The target is a bacterial O-acetyl-ADP-ribose deacetylase (regulator of RNase III), a Macro domain protein.

Target sequence: MIRFIGFGNIFKLEGVSNYAHGCNCAGAMGRGIALEFKSKFPKMYDAYKALCRQNDFNLGDVFAYDYEDGVVFNLGTQKTWRTKADYKAIEKSLNNMLELCVRKKIYHVALPRIGAGLGGADWNKVKLIIHKVASSFEDVNIYVVENYKDVYLTQEKIKIA

Starting binder sequence: MSFYDEEERAVLARLVERLLREGVDPEEVAAAMRVMVVRPDGRRVILAPSSRRVRRVLRRLER

Modelled complex:
Amino acid sequence: MIRFIGFGNIFKLEGVSNYAHGCNCAGAMGRGIALEFKSKFPKMYDAYKALCRQNDFNLGDVFAYDYEDGVVFNLGTQKTWRTKADYKAIEKSLNNMLELCVRKKIYHVALPRIGAGLGGADWNKVKLIIHKVASSFEDVNIYVVENYKDVYLTQEKIKIA
Amino acid sequence: MSFYDEEERAVLARLVERLLREGVDPEEVAAAMRVMVVRPDGRRVILAPSSRRVRRVLRRLER
């Protein structure tokens, strides 16, 4: 199941403690929501940077960080922070993330916009990719927060969003 | 069931044992732990265990 939420904070959705976001493969989390991921999960950022430095995190790859209360999925969607997001990498990383979710019994994942902003991807095309990939993983609830607003959303409010 | 399957736990245990044998500090071992799986599409899925899960493996290796 997939839900698009017009305004909200991916970190403040009731009952959702697993998150994904698009990452470059060069080891930078300096802008937008990437900076919030770096701030909230500094040990994750250190590991991500080390993987990039050793060329172990590339387009289409998934780095899943177990932060004890949930998992953060770092999706390899851009080669560098300057390059356009790669639609095939978005699709492959999302598919590999969702396969991992099924195997690890992770049923709720929140996403911001992936590949938009500095990534330069057409958000409407990315949404179509998310729909396509998610169609094979009906047991995973995907919450896509399109625009940031610092509010806590209950499950009741998520259902009507 | 455990977040990590038996194969993943075996990979983690072998890496922990190797790093400890090489003299790496236990806290640095915990920070470096990861399991890497190559998917059929050729992409990597890299899983980093929590500090609690790594410490459980470390305690099993200490006798």

All structures here are computed rather than measured, and each change in binding reflects how a structure prediction model rates that variant's interface.

Round 1. What happens with glutamine in place of the binder's Arg39 and tyrosine in place of its Asp41?

Result: The pair is predicted to weaken binding. Arg39, on the first strand, forms a salt bridge with the target's Glu99, and Asp41, in the next loop, hydrogen-bonds to the target's Asn96. Glutamine cannot keep a salt bridge, but the variant has no reliable placement to inspect. The starting design remains the current lead.

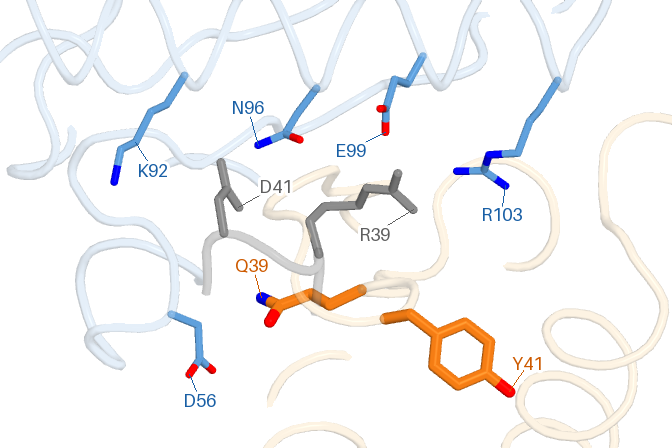
The swaps at 39 and 41 on the earlier pose, with old side chains gray, new ones orange and target residues, including Asn96 and Glu99, blue. Throughout, dashed lines are the polar contacts of just the one model drawn; the text goes by what most predictions agree on, which may be fewer bonds.

Round 2. How does glutamine in place of the binder's Glu62 fare?

Result: Computed binding is essentially unchanged. Neither side chain makes lasting target contact from this spot on the third helix, which probably makes its charge unimportant. Glu62 stays.

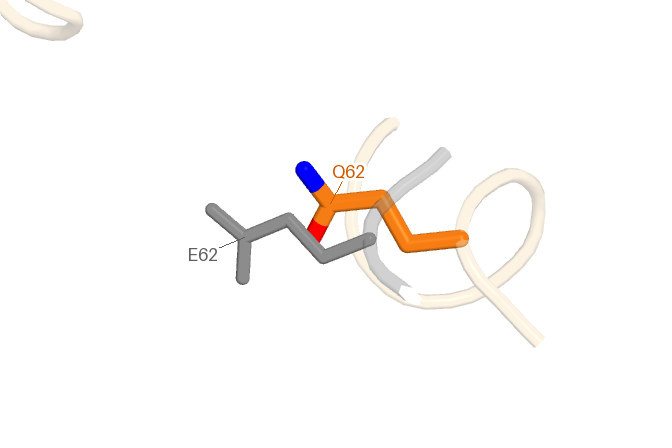
Glutamine in place of Glu62, with the old binder laid onto the new pose.

Round 3. What does tyrosine in place of the binder's Asp41 do alone?

Result: It is expected to hurt, and again the binder cannot be placed with confidence. A bulky ring may fit poorly in the loop where aspartate meets the target's Asn96. This swap, which is dropped, could by itself explain round 1.

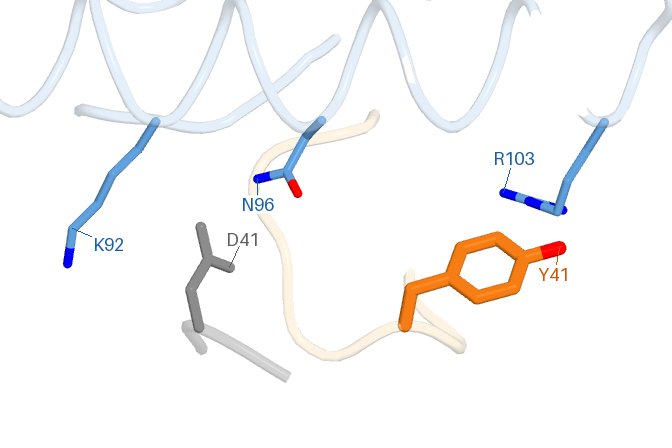
Tyrosine in place of Asp41 on the earlier pose, near the target's Lys92, Asn96 and Arg103.

Round 4. What about phenylalanine in place of the binder's Tyr4 and histidine in place of its Arg34?

Result: The predicted effect is positive. Both sit in loops. Phe4 gives up a hydrogen bond to the target's Asp66 and only grazes it, while His34 rests against the target's Leu51 as arginine did. The binder's Arg43 gains a salt bridge with the target's Glu99, perhaps offsetting Asp41's lost hydrogen bond. Neither swap can be credited alone, and both enter the current lead.

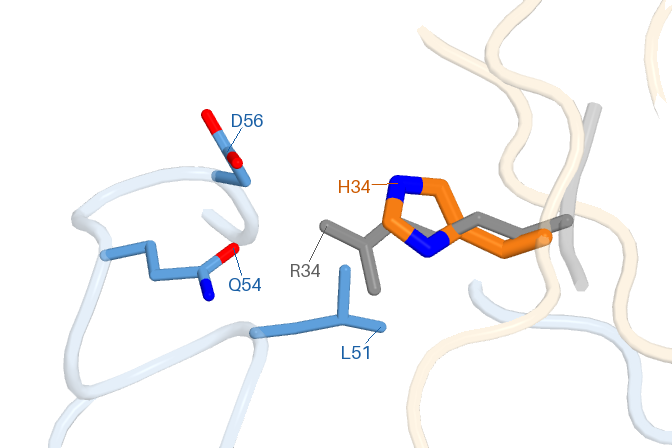
Histidine in place of Arg34, near the target's Leu51, Gln54 and Asp56.

Round 5. What comes of tryptophan in place of the binder's Glu8 and leucine in place of its Met36?

Result: Computed binding goes down. Glu8, on the first helix, pairs with the target's Lys104, and Met36, on the first strand, lies against the target's Asp56. Neither replacement holds a contact. The lost charge pair is a plausible cause, though untested alone, and both swaps are dropped.

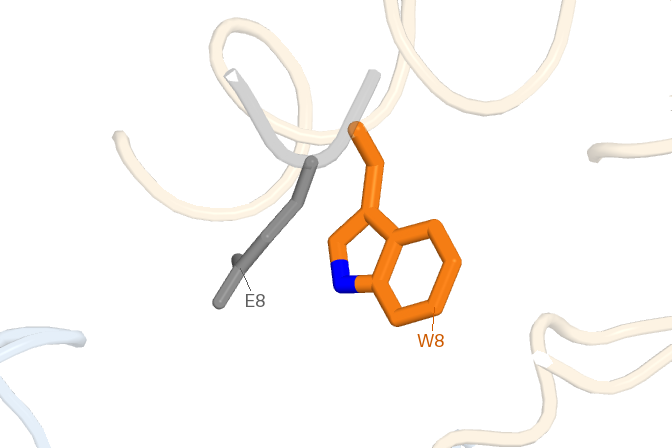
Tryptophan in place of Glu8, with the old binder laid onto the new pose.

Round 6. How does the binder do with glutamine in place of Phe4 and tyrosine in place of Leu47?

Result: These swaps are predicted to weaken binding greatly, leaving no dependable pose. Leu47, on the second strand, makes a nonpolar contact with the target's Leu100, where tyrosine may be too large. Phe4 touches the target only lightly, but its loss could also matter. Neither swap is kept.

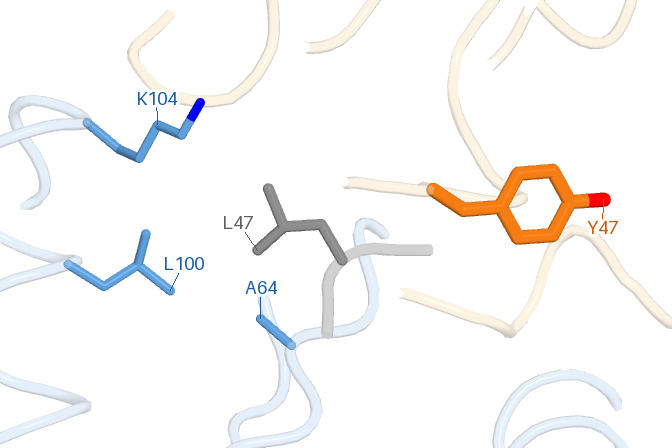
Tyrosine in place of Leu47 on the earlier pose, near the target's Ala64, Leu100 and Lys104.

Round 7. What follows from valine in place of the binder's His34 and tyrosine in place of its Arg53?

Result: The predicted effect is negative. The shorter valine hardly reaches the target's Leu51. On the third helix, tyrosine loses arginine's salt bridge with the target's Asp66 and its contact with Glu68. The binder's Arg44 also loses its backbone pairing with the target's Val62, so the cause may be spread out. The current lead stands.

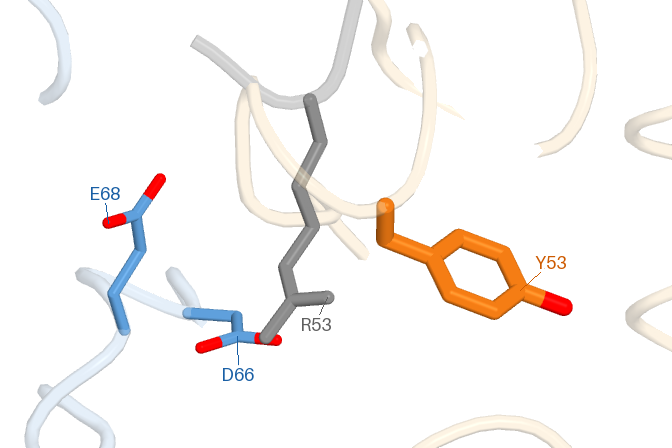
Tyrosine in place of Arg53, with the target's Asp66 and Glu68.

Round 8. What is the effect of tyrosine in place of the binder's Phe3?

Result: Computed binding falls, and the pose becomes uncertain. From the opening loop, Phe3 nestles among the target's Asp66, Val71, Lys104 and Ile106. Tyrosine adds just a hydroxyl, which suggests this partly nonpolar site has little room for one. Phe3 stays.

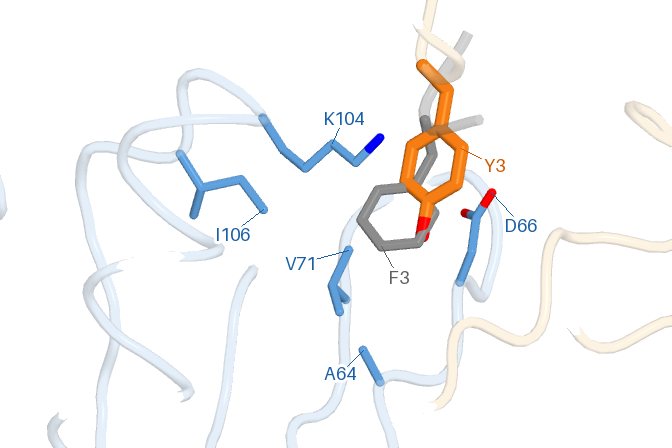
Tyrosine in place of Phe3, among the target's Asp66, Val71, Lys104 and Ile106.

Round 9. And tryptophan in place of the binder's Phe3, with phenylalanine in place of its Arg39?

Result: The combination is expected to hurt. Of Phe3's partners on the target, Trp3 keeps only Lys104, consistent with a snug site. Phe39 leans on the target's Arg103, removing a like-charge encounter but also the salt bridge with Glu99. Either swap could be responsible, and both are discarded.

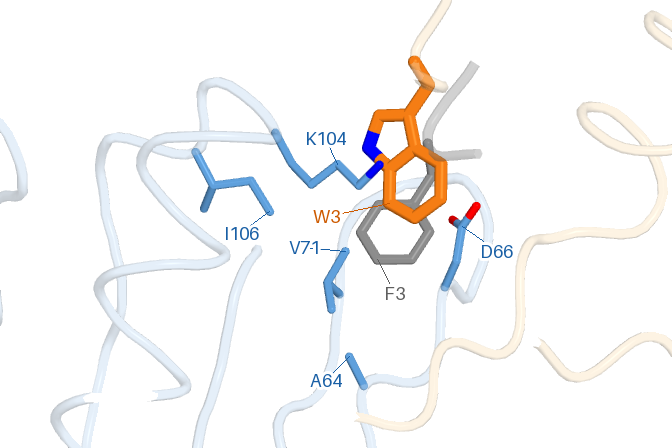
Tryptophan in place of Phe3, near the target's Val71, Lys104 and Ile106.

Round 10. What does alanine in place of the binder's Ile46 do?

Result: It is predicted to weaken binding. Ile46, on the second strand, covers the target's Leu51 and Phe63 while its backbone pairs with the target's Val62 and Ala64. With alanine these contacts vanish and the binder shifts, suggesting that the larger side chain anchors the strand. Isoleucine stays.

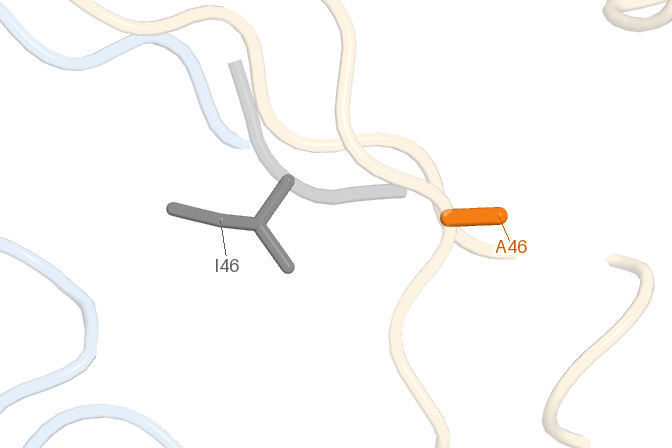
Alanine in place of Ile46, with the old binder laid onto the new pose.

Round 11. How does lysine in place of the binder's Arg43 turn out?

Result: Computed binding goes up. This second-strand residue keeps its salt bridge with the target's Glu99, and now also lies against the target's Lys92 and Asn96 and hydrogen-bonds to Asn95. The slimmer, flexible lysine seems to fit better along that helix. It joins the current lead.

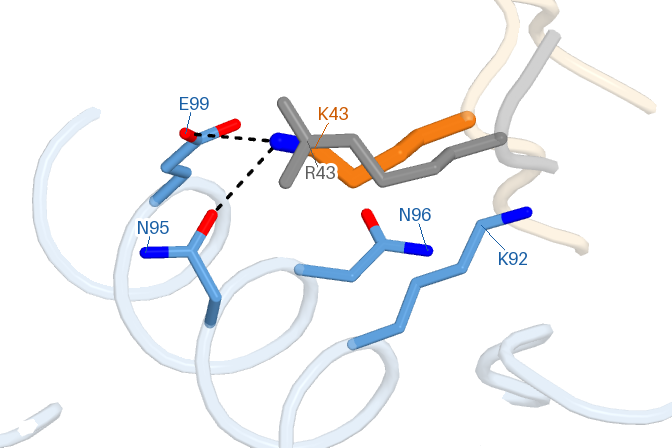
Lysine in place of Arg43, with the target's Lys92, Asn95, Asn96 and Glu99.

Round 12. With Lys43 present, what does alanine in place of the binder's Ile46 do?

Result: The predicted effect is strongly negative. This time the backbone pairing and the contacts with the target's Leu51 and Phe63 survive, so the contacts say little about the size of the drop. A methyl group presumably buries much less of that nonpolar patch. The swap is dropped.

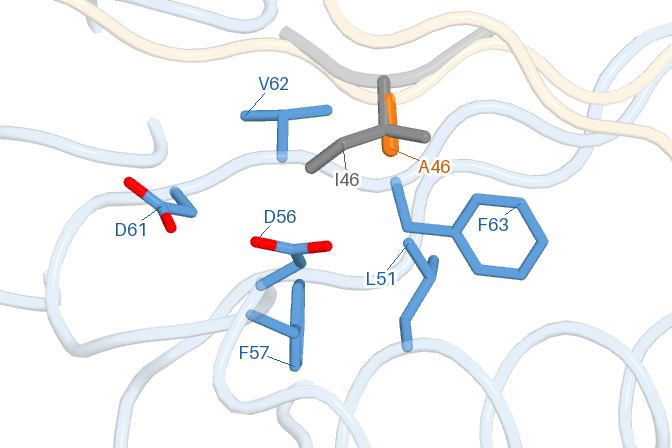
Alanine in place of Ile46, near the target's Leu51, Val62 and Phe63.

Round 13. What about glutamate in place of the binder's Asp41 and methionine in place of its Ile46?

Result: Computed binding goes down sharply. Glu41 avoids aspartate's closeness to the target's like-charged Glu99, and Met46 keeps isoleucine's contacts. However, the binder's His34 leaves the target's Leu51, and its Arg39 loses the salt bridge. Unbranched methionine may brace the strand less well, but the swaps are not separated. Neither is kept.

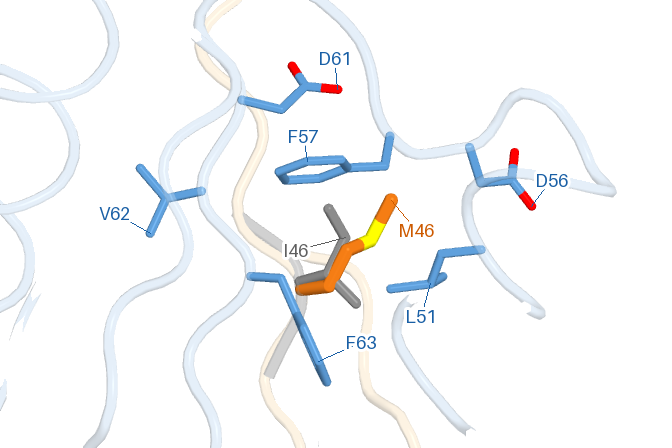
Methionine in place of Ile46, near the target's Leu51, Val62 and Phe63.

Round 14. How does alanine in place of the binder's Val16 fare?

Result: It is expected to help. This first-helix position has no stable target contact with either residue, and the binder's Arg53 even loses contact with the target's Glu68. Contacts do not explain the gain, though alanine's preference for helices might. Ala16 enters the current lead.

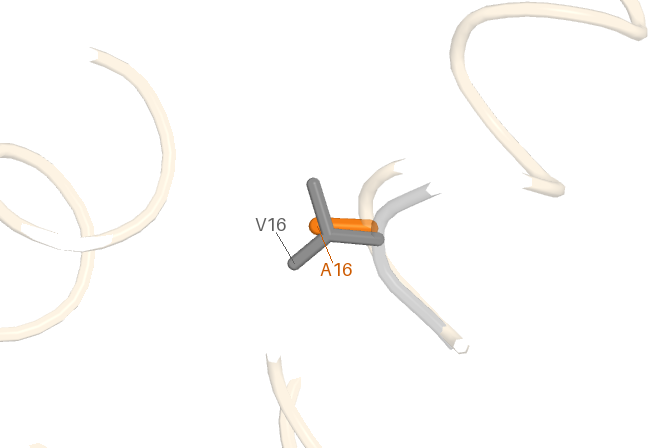
Alanine in place of Val16, with no target residue close enough to draw.

Round 15. What happens with lysine in place of the binder's His34 and isoleucine in place of its Pro49?

Result: The pair is predicted to weaken binding substantially. The pose moves, Lys34 loses the target's Leu51, and Ile49 touches it instead. Pro49 only brushes the target's Tyr65 and Asp66, but its rigid ring may shape the end of the second strand. The current lead is unchanged.

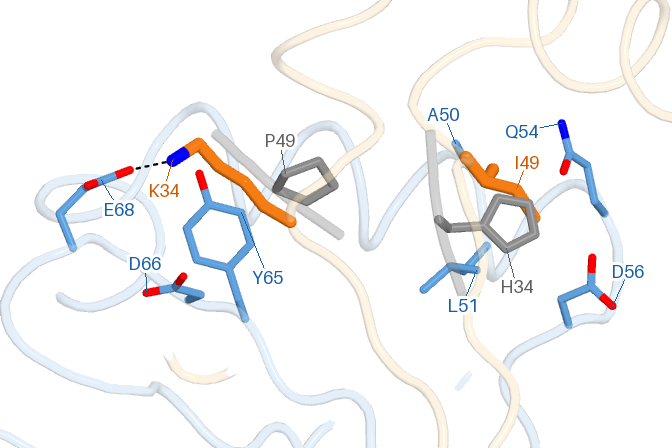
The swaps at 34 and 49, with the old binder laid onto the new pose, near the target's Leu51, Tyr65 and Asp66.

Round 16. What comes of lysine in place of the binder's Val24 and alanine in place of its Val45?

Result: Computed binding rises. Loop position 24 has no lasting target contact either way. On the second strand, Ala45 trades valine's packing against the target's Leu100 for light touches on Val62, Asn96 and Leu100, and the binder's Arg56 gains a salt bridge with the target's Glu68. A smaller residue may let the strand settle, though neither swap is tested alone. Both are carried forward.

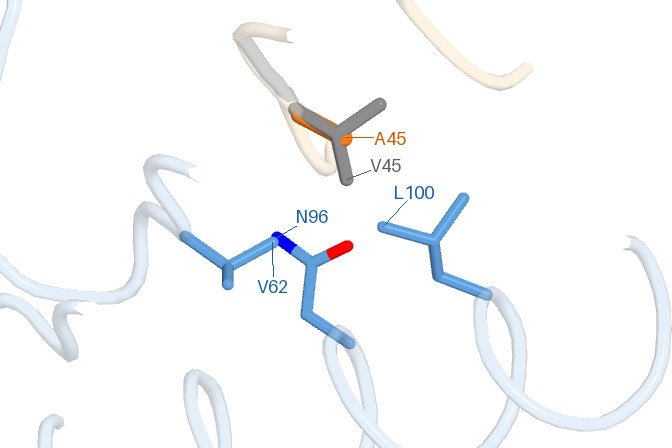
Alanine in place of Val45, with the target's Val62, Asn96 and Leu100.

Round 17. How does the binder do with aspartate in place of Pro49 and tyrosine in place of Ser51?

Result: The swaps are expected to hurt considerably. The binder adopts a different pose, and both positions lose their faint contacts around the target's Tyr65. Aspartate might be repelled by the target's Asp66, or tyrosine might crowd the start of the third helix. As in round 15, losing proline accompanies a displaced binder. Both are dropped.

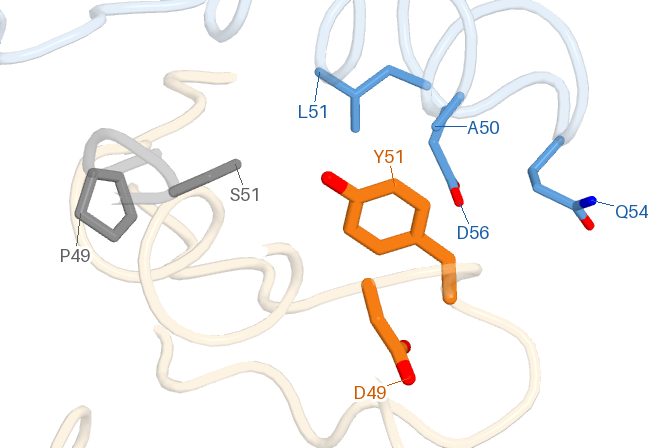
The swaps at 49 and 51, with the old binder laid onto the new pose, near the target's Leu51, Gln54 and Asp56.

Round 18. What follows from isoleucine in place of the binder's Val29 and serine in place of its Arg53?

Result: The predicted effect is positive. Position 29, on the second helix, makes no steady target contact before or after. Ser53 hydrogen-bonds to the target's Glu68, replacing arginine's packing and backbone bond there, and the binder's Arg52 regains contact with that glutamate. A small polar residue may suit this spot, though Ile29 could contribute. Both are kept.

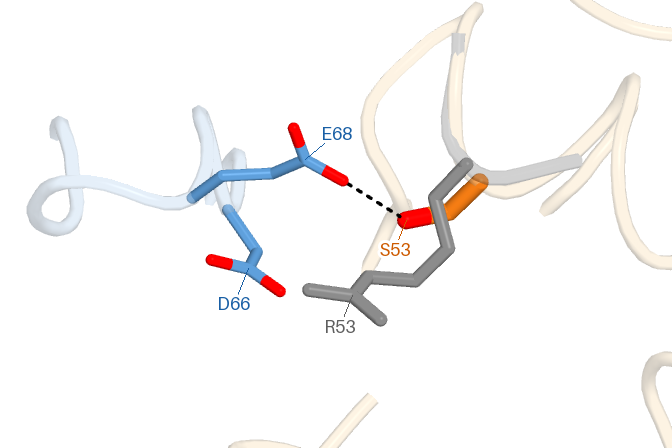
Serine in place of Arg53, with the target's Asp66 and Glu68.

This last variant is the best overall, with far stronger predicted binding than the start and a confidently modelled interface. It carries Phe4, Ala16, Lys24, Ile29, His34, Lys43, Ala45 and Ser53.

Final binder sequence: MSFFDEEERAVLARLAERLLREGKDPEEIAAAMHVMVVRPDGKRAILAPSSRSVRRVLRRLER

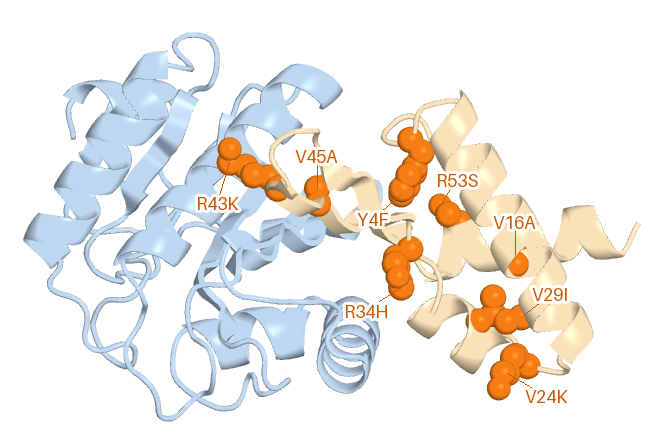
The final complex, with the target pale blue, the binder pale orange and side chains that differ from the start as orange spheres.

What does this target want from a binder? The predictions favor a strand whose backbone at 44, 46 and 48 pairs with the target's Val62, Ala64 and Asp66. They favor nonpolar side chains of the right size: Ile46 over the target's Leu51 and Phe63, Leu47 against its Leu100, and Phe3 beside its Val71 and Ile106. Complementary charges surround this core, with the binder's Lys43 and Arg39 at the target's Glu99, Glu8 at its Lys104, and Arg52 and Arg56 at its Glu68, which also accepts a hydrogen bond from Ser53.

The predictions argue against alanine at binder position 46 and tyrosine at 3 or 41. Less certainly, because those swaps came in pairs, they discourage replacing the binder's Pro49, enlarging Leu47, or giving up the charges at 8 and 39.